Biochemist: The target is an arsenate reductase from Kingella: MMILYHNPQCSKSRQALQWLQENGFNPHIRLYLREPLSANEIQEIAQKLGIPSLRDMMRTQDAAYQEQNLAQASEETLQAALLANAKLLERPILLTQHKAAIGRPLDNIIALVQAA

The starting antibody Fv, numbered sequentially along each chain, is: VH: EVKLHQSGAELVNPGASVKISCKAPGYTFTGWEMEWVKQRPGHGLEWIGEIDPEDGATNYNEKFKDKATFTADTSSNTAYMQLSSLTSDDSAVYYCAKLSGDYWGQGTTVTVSS VL: DIELTQSPSSMYASLGERVTITCKASQDIHGLLNWFQQKPGKSPKTLIYHAKRLADGVPSRFSGSGSGQDYSLIISSLEFEDMGIYYCLQGLGLTETFGGGTKLELK

Structure prediction before any mutation:
Amino acid sequence: MMILYHNPQCSKSRQALQWLQENGFNPHIRLYLREPLSANEIQEIAQKLGIPSLRDMMRTQDAAYQEQNLAQASEETLQAALLANAKLLERPILLTQHKAAIGRPLDNIIALVQAA
Amino acid sequence: EVKLHQSGAELVNPGASVKISCKAPGYTFTGWEMEWVKQRPGHGLEWIGEIDPEDGATNYNEKFKDKATFTADTSSNTAYMQLSSLTSDDSAVYYCAKLSGDYWGQGTTVTVSS
Amino acid sequence: DIELTQSPSSMYASLGERVTITCKASQDIHGLLNWFQQKPGKSPKTLIYHAKRLADGVPSRFSGSGSGQDYSLIISSLEFEDMGIYYCLQGLGLTETFGGGTKLELK
Repeated sequence: MMILYHNPQCSKSRQALQWLQENGFNPHIRLYLREPLSANEIQEIAQKLGIPSLRDMMRTQDAAYQEQNLAQASEETLQAALLANAKLLERPILLTQHKAAIGRPLDNIIALVQAA
Repeated sequence: EVKLHQSGAELVNPGASVKISCKAPGYTFTGWEMEWVKQRPGHGLEWIGEIDPEDGATNYNEKFKDKATFTADTSSNTAYMQLSSLTSDDSAVYYCAKLSGDYWGQGTTVTVSS
Repeated sequence: DIELTQSPSSMYASLGERVTITCKASQDIHGLLNWFQQKPGKSPKTLIYHAKRLADGVPSRFSGSGSGQDYSLIISSLEFEDMGIYYCLQGLGLTETFGGGTKLELK
């Protein structure tokens, strides 16, 4: 099971997809800006990334992040922000059965698939 | 009106270089790649490549990697494409675009005198 | 690079006619295909995102269909302002590519 959380307008996201396909992987392409994230997905991504805060899977330099003062926000507020605005999700993210990686740099995704 | 504004038409000699500017509204400049597109008279559209204004990372169509150079200046919300070693094949209209938001520049006509 | 073959390269159609323009990709592009319209002397304008999603402000007579390698742009009832050149663009590859274009003229 392999899911790529993908934004086609992001060159780094396209780079990750191309690398995966060139190396014989066929991930499910999850267009998260078209189909909003669920609360379960957010929690699953965070758990598989092994991160202490949802902040670590968010685009902290984005204007919406800064305008909502998310740097001081509770985890409940961070989850609500991601549910309301999927643009806040960092991309790409590769999700496997047990682990996930943010492809910034791409090497994180390469390491994930090589360890499987 | 929310549009990208490109610099004016250029008439240049073969072998010269030209630098085209593309100014975006400040609220759209960062967060999305700026893309560049070529259209020769009577021909279709060709994707030249893109630049991420946030970190300056570039991605070129291999066909144009020795022809085009992208830069971006976040302080002025302006992206640039330089075309080098111009030949008659480089005579075209060049567009900048932010396709994630359906923004297109008005086009810059480059004419290389023969 | 992923190649896109548009068909037809040009066509004539009458007002009120149903028009179909096709775009065939050299590999599965997973619905990551956009359609653009370009009127003479103007910049391109996005009509359809991701095969099927109509862009804001585009008339409902436009629609997109397809999956895998095969995609279509449909104009249900042609109007005078629909004349121009139509392009598809694939966004799966790291290098994006346009189709060759379809010129639509009034019969």

Where does it sit?

Structural biologist: On the target's stretch from Pro8 to Gln21 and neighbouring loops. Every structure and binding outcome here is computed, not measured. Antibody residues carry a chain label; the rest are the target's.

Biochemist: Heavy-chain Glu33 lies against Cys10 and hydrogen-bonds to Ser11, while light-chain Arg53 grazes Arg34. What is your verdict on tyrosine and isoleucine, respectively, in their place?

Structural biologist: Unfavourable; predicted binding drops sharply, and no reliable pose emerges. Losing the Ser11 hydrogen bonds may be responsible, but either replacement could contribute.

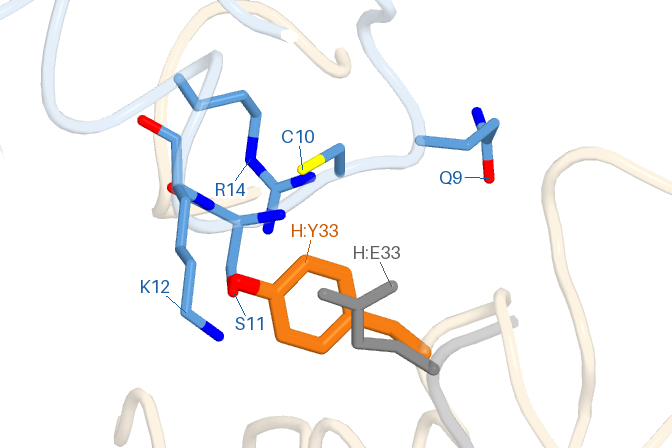
Tyrosine in place of heavy-chain Glu33, overlaid on the earlier pose near Cys10 and Ser11, with the old side chain gray, the new orange and target residues blue. Only one of the repeated predictions is pictured each time, with dashes for its possible hydrogen bonds; the text follows the consensus of the predictions, so the two can differ.

Biochemist: With tyrosine in place of heavy-chain Glu35, which has no stable contact, and serine in place of heavy-chain Asp55, salt-bridged to Lys12, is binding tightened or loosened?

Structural biologist: Greatly loosened, by the look of the prediction, again without a trustworthy pose. Serine cannot supply the charge, and tyrosine may crowd its surroundings.

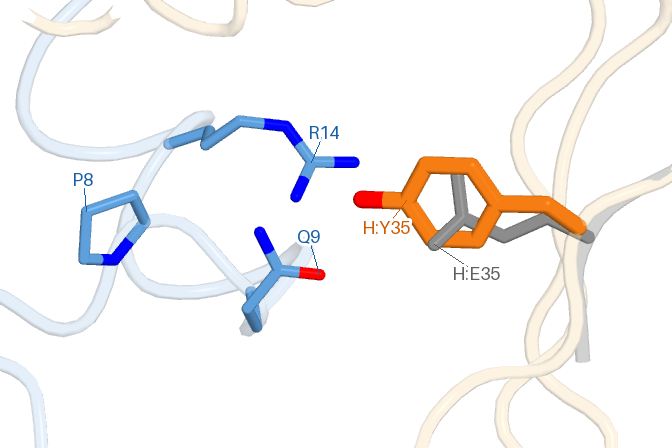
Tyrosine in place of heavy-chain Glu35, overlaid on the earlier pose near Pro8, Gln9 and Arg14.

Biochemist: Light-chain Gly91 brushes Pro8 and Arg14, and light-chain Gly93 hydrogen-bonds to Arg14 through its backbone. Are asparagine at 91 and leucine at 93 likely to make the antibody stickier?

Structural biologist: Yes, predicted stickier, and this becomes the working design. The asparagine stays marginal, the leucine nestles against Leu17 and Gln18, and light-chain Leu94 gains a backbone bond to Arg14. Covering that helix surface plausibly helps, though neither replacement appears alone.

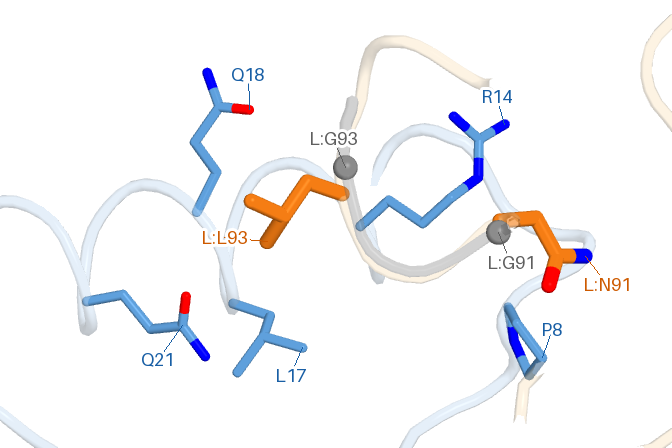
Asparagine and leucine in place of light-chain Gly91 and Gly93, with Pro8, Arg14, Leu17 and Gln18.

Biochemist: Heavy-chain Asp52 also pairs with Lys12. Does tryptophan in its place render the antibody less effective at binding?

Structural biologist: Yes, far less effective in the model. The ring only skims Arg91 and Arg104, apparently poor compensation for the lost salt bridge.

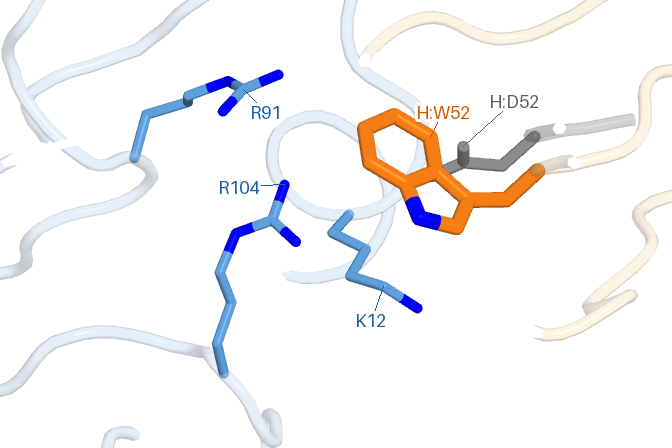
Tryptophan in place of heavy-chain Asp52, with Lys12, Arg91 and Arg104.

Biochemist: How would you judge phenylalanine in place of heavy-chain Leu99, which makes no lasting contact?

Structural biologist: Favourable; computed binding goes up, and we carry it forward. The ring just reaches Gln9, heavy-chain Ser100 now hydrogen-bonds to Gln9, and heavy-chain Glu54 pairs with Arg104. The benefit may be indirect, through settling of neighbouring loops.

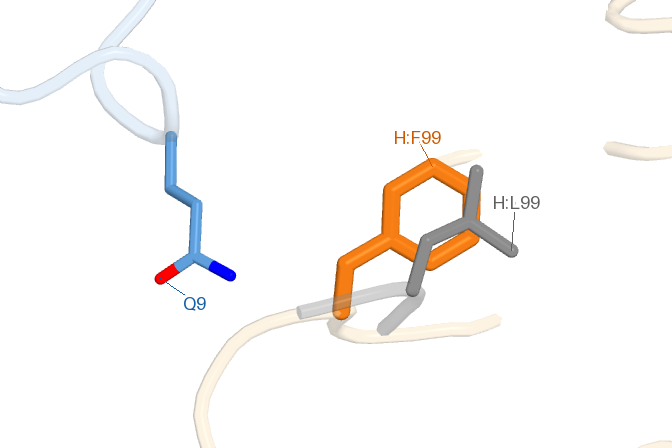
Phenylalanine in place of heavy-chain Leu99, beside Gln9.

Biochemist: Heavy-chain Thr28 grazes Gln61 and Ala63; light-chain Leu32 rests on Pro8 and Leu31. Do aspartate and isoleucine, respectively, tighten or loosen binding?

Structural biologist: Seemingly neither, as modelled, so the working design stands. Isoleucine keeps both hydrophobic contacts. Aspartate meets Ala63 but approaches the like-charged Asp62, perhaps cancelling any gain.

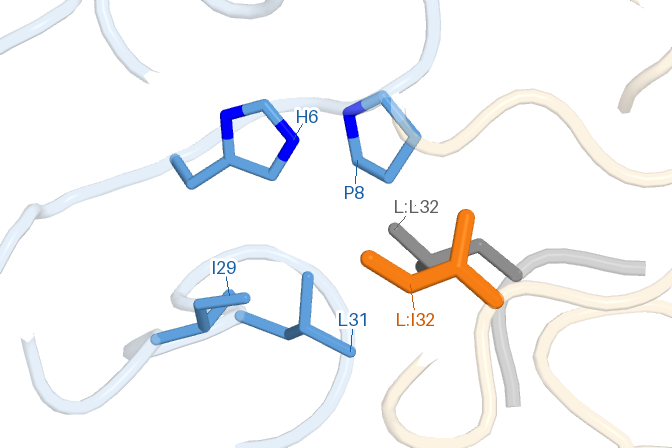
Isoleucine in place of light-chain Leu32, with Pro8 and Leu31.

Biochemist: Heavy-chain Trp32 leans on Arg59. Would aspartate in its place make the antibody stickier?

Structural biologist: No, predicted binding is about unchanged, and we leave it aside. Aspartate forms a salt bridge with Arg91, apparently an even trade for the ring's packing.

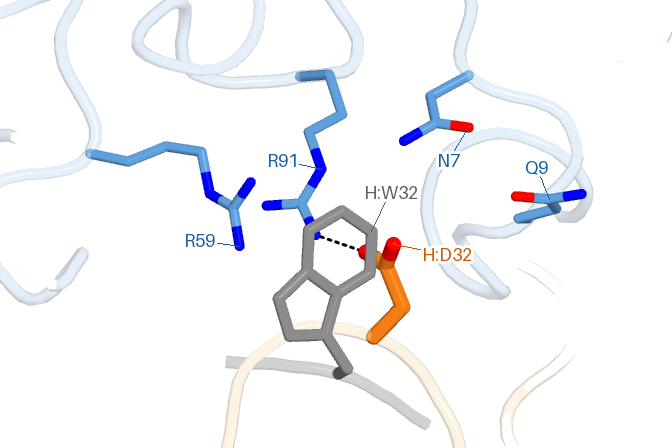
Aspartate in place of heavy-chain Trp32, with Arg59 and Arg91.

Biochemist: Heavy-chain Gly31 bonds to Arg59 through its backbone. Does aspartate there make binding less effective?

Structural biologist: No, about equally effective by prediction, so the glycine stays. Salt bridges form with Arg59 and Lys87, but repulsion from Asp62 and some lost light-chain packing may offset them.

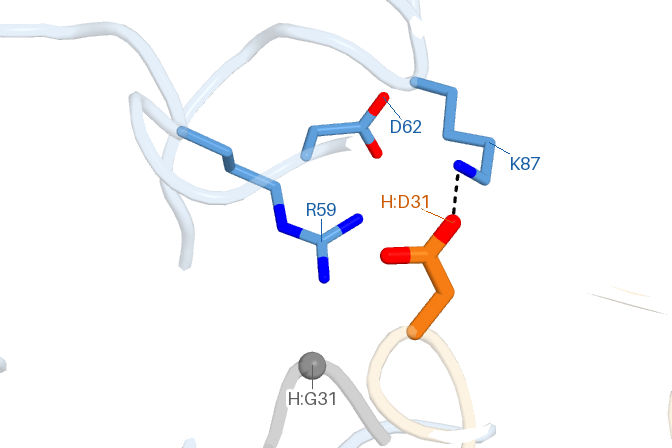
Aspartate in place of heavy-chain Gly31, with Arg59, Asp62 and Lys87.

Biochemist: What about tryptophan in place of heavy-chain Asp52, the Lys12 partner, with glutamate in place of light-chain Leu93, which touches Arg14, Leu17 and Gln18?

Structural biologist: Very unfavourable; predicted binding falls and no dependable pose remains. The tryptophan is already costly alone, so this says little about the glutamate.

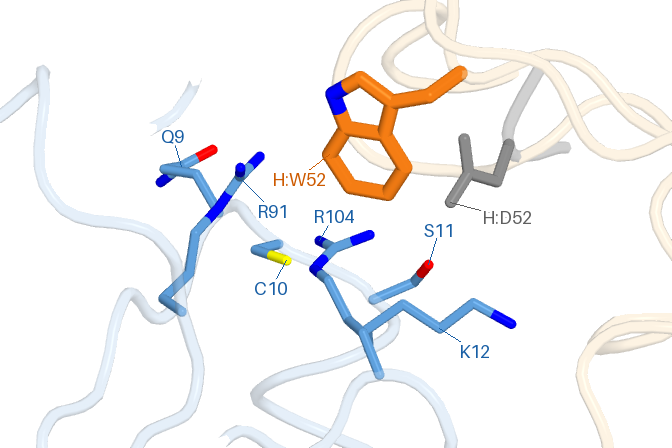
Tryptophan in place of heavy-chain Asp52, with Lys12, Arg91 and Arg104.

Biochemist: Take arginine in place of light-chain Leu32, on Pro8 and Leu31, and tyrosine in place of light-chain Leu92, on Leu17. Tighter or looser?

Structural biologist: Looser, the prediction suggests, so neither is kept. Tyrosine retains Leu17 and hydrogen-bonds to Gln21, but arginine loses Leu31, and light-chain His30 leaves Ile29. A charge probably suits that hydrophobic patch poorly.

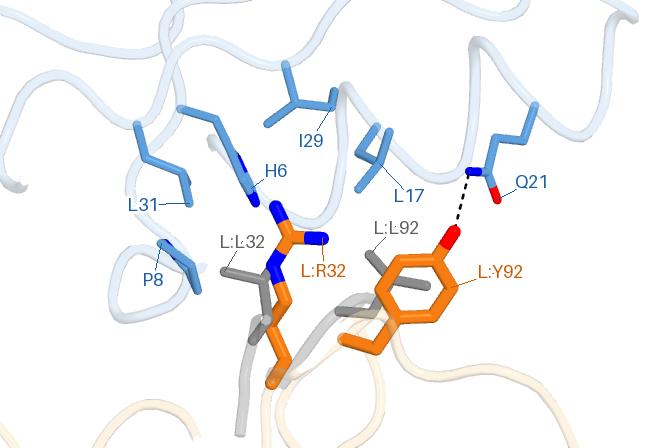
Arginine and tyrosine in place of light-chain Leu32 and Leu92, with Pro8, Leu17, Gln21 and Leu31.

Biochemist: Is the antibody likely to be stickier with tyrosine in place of both light-chain Leu92, on Leu17, and light-chain Arg53, now grazing Leu33?

Structural biologist: Yes, stickier in the model, and this mutant becomes the working design. Light-chain Tyr92 again reaches Leu17 and Gln21. Light-chain Tyr53 lies against Arg34 and hydrogen-bonds to Glu35, while light-chain Tyr49 and His50 gain packing. Removing a positive charge near Arg34 may help, although the two tyrosines share the credit.

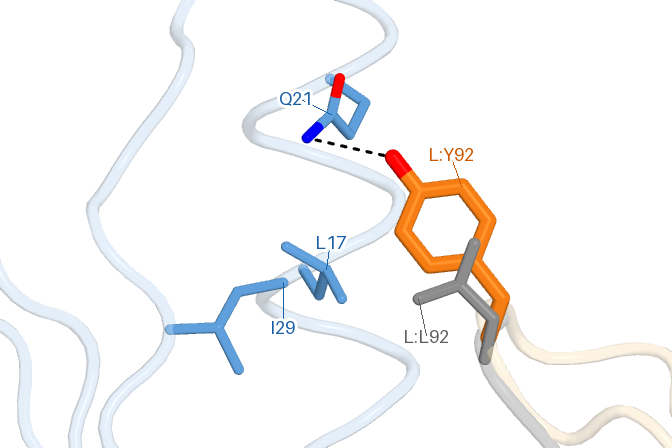
Tyrosine in place of light-chain Leu92, with Leu17 and Gln21.

Biochemist: Heavy-chain Glu54 pairs with Arg104, and light-chain Glu96 with Arg14. Do aspartate and leucine, respectively, leave the antibody less effective?

Structural biologist: No, computed binding is much the same, and both glutamates stay. Both salt bridges disappear, but leucine still presses against Arg14, which keeps heavy-chain Glu50 as a partner. That may cushion the loss.

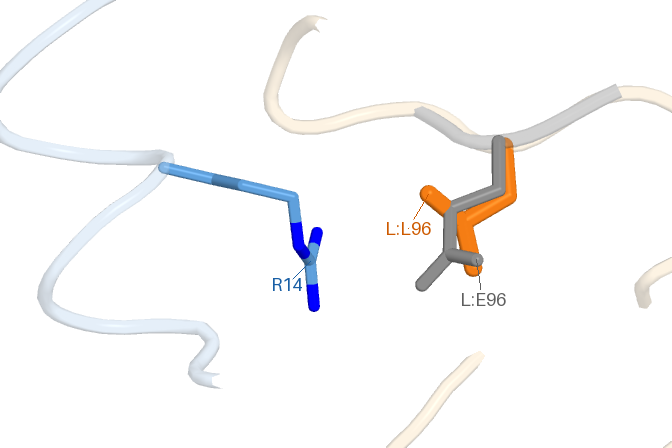
Leucine in place of light-chain Glu96, beside Arg14.

Biochemist: And your verdict on histidine in place of heavy-chain Glu54, the Arg104 partner?

Structural biologist: Neutral; predicted binding is flat, and the working design is unchanged. Histidine finds no persistent contact, suggesting again that this salt bridge contributes little.

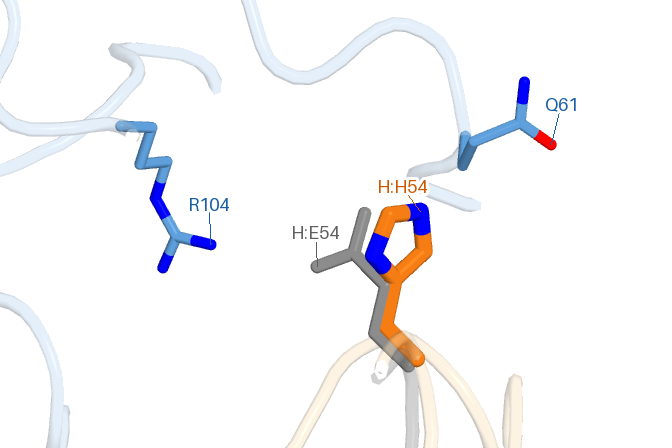
Histidine in place of heavy-chain Glu54, with Gln61 and Arg104.

Biochemist: With tyrosines in place of heavy-chain Thr28, brushing Gln61 and Ala63, and heavy-chain Gly31, backbone-bonded to Arg59, does binding tighten or loosen?

Structural biologist: It looks looser in the model, so we drop both. Heavy-chain Tyr28 holds nothing steadily. Heavy-chain Tyr31 keeps the backbone bond and covers Arg59 and Asp62, but heavy-chain Trp32 loses Arg59. Crowding is possible, though the contacts don't settle it.

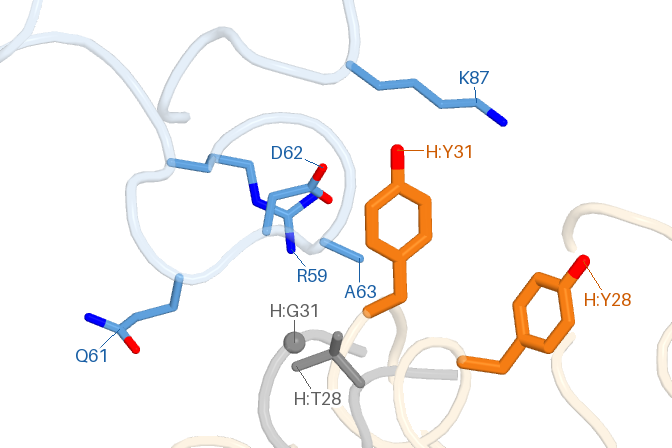
Tyrosines in place of heavy-chain Thr28 and Gly31, with Arg59, Gln61, Asp62 and Ala63.

Biochemist: Would histidine in place of heavy-chain Asp55, paired with Lys12, and valine in place of light-chain Leu93, against Leu17 and Gln18, make it stickier?

Structural biologist: No, it is predicted to be far less sticky. Histidine merely brushes Lys12 and Arg104, and the shorter valine no longer reaches Leu17. Either loss could explain the fall.

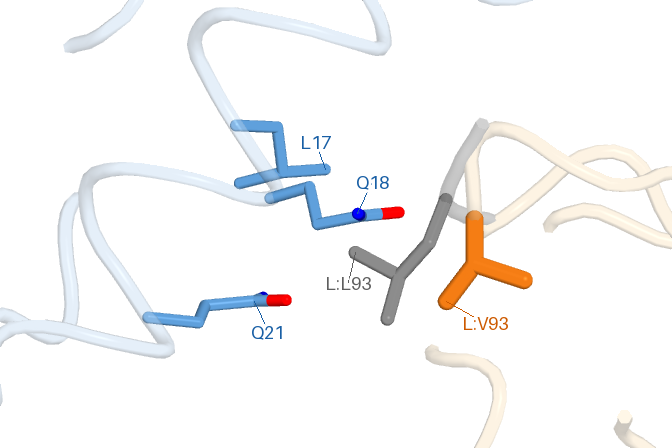
Valine in place of light-chain Leu93, with Leu17 and Gln18.

Biochemist: Which design comes out best overall?

Structural biologist: The one with heavy-chain Phe99 and light-chain Tyr53, Asn91, Tyr92 and Leu93. It has a confidently modelled interface and far better predicted binding than the start: VH: EVKLHQSGAELVNPGASVKISCKAPGYTFTGWEMEWVKQRPGHGLEWIGEIDPEDGATNYNEKFKDKATFTADTSSNTAYMQLSSLTSDDSAVYYCAKFSGDYWGQGTTVTVSS VL: DIELTQSPSSMYASLGERVTITCKASQDIHGLLNWFQQKPGKSPKTLIYHAKYLADGVPSRFSGSGSGQDYSLIISSLEFEDMGIYYCLQNYLLTETFGGGTKLELK

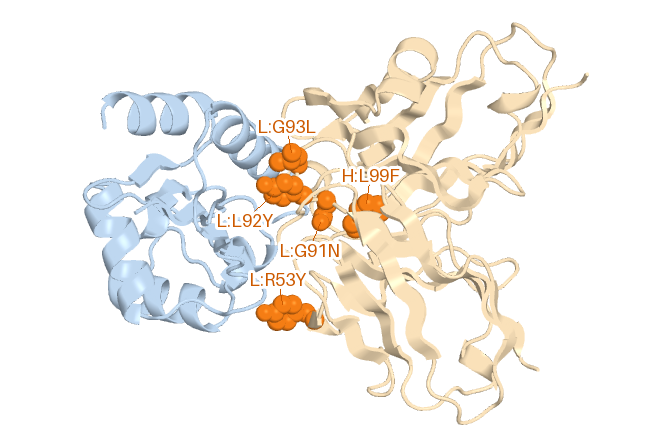
The final complex, target pale blue and antibody pale orange, with side chains that differ from the start as orange spheres.

Biochemist: So what does this target want?

Structural biologist: The predictions favour an acidic heavy-chain core: Asp52 and Asp55 facing the target's Lys12, Glu33 on its Ser11, and Glu50 on its Arg14. Only position 52 is changed alone, so its case is clearest. They also favour phenylalanine at heavy-chain 99, near Gln9.

On the light chain, they favour an aliphatic residue at 32 for Pro8 and Leu31, leucine at 93 for Leu17, and tyrosines at 53 and 92 that both pack and hydrogen-bond. They argue against giving up the Lys12 salt bridges, putting arginine at light-chain 32, or placing bulky rings at both heavy-chain 28 and 31. Extra salt bridges around Arg59, Lys87 and Arg91 bring no clear predicted gain.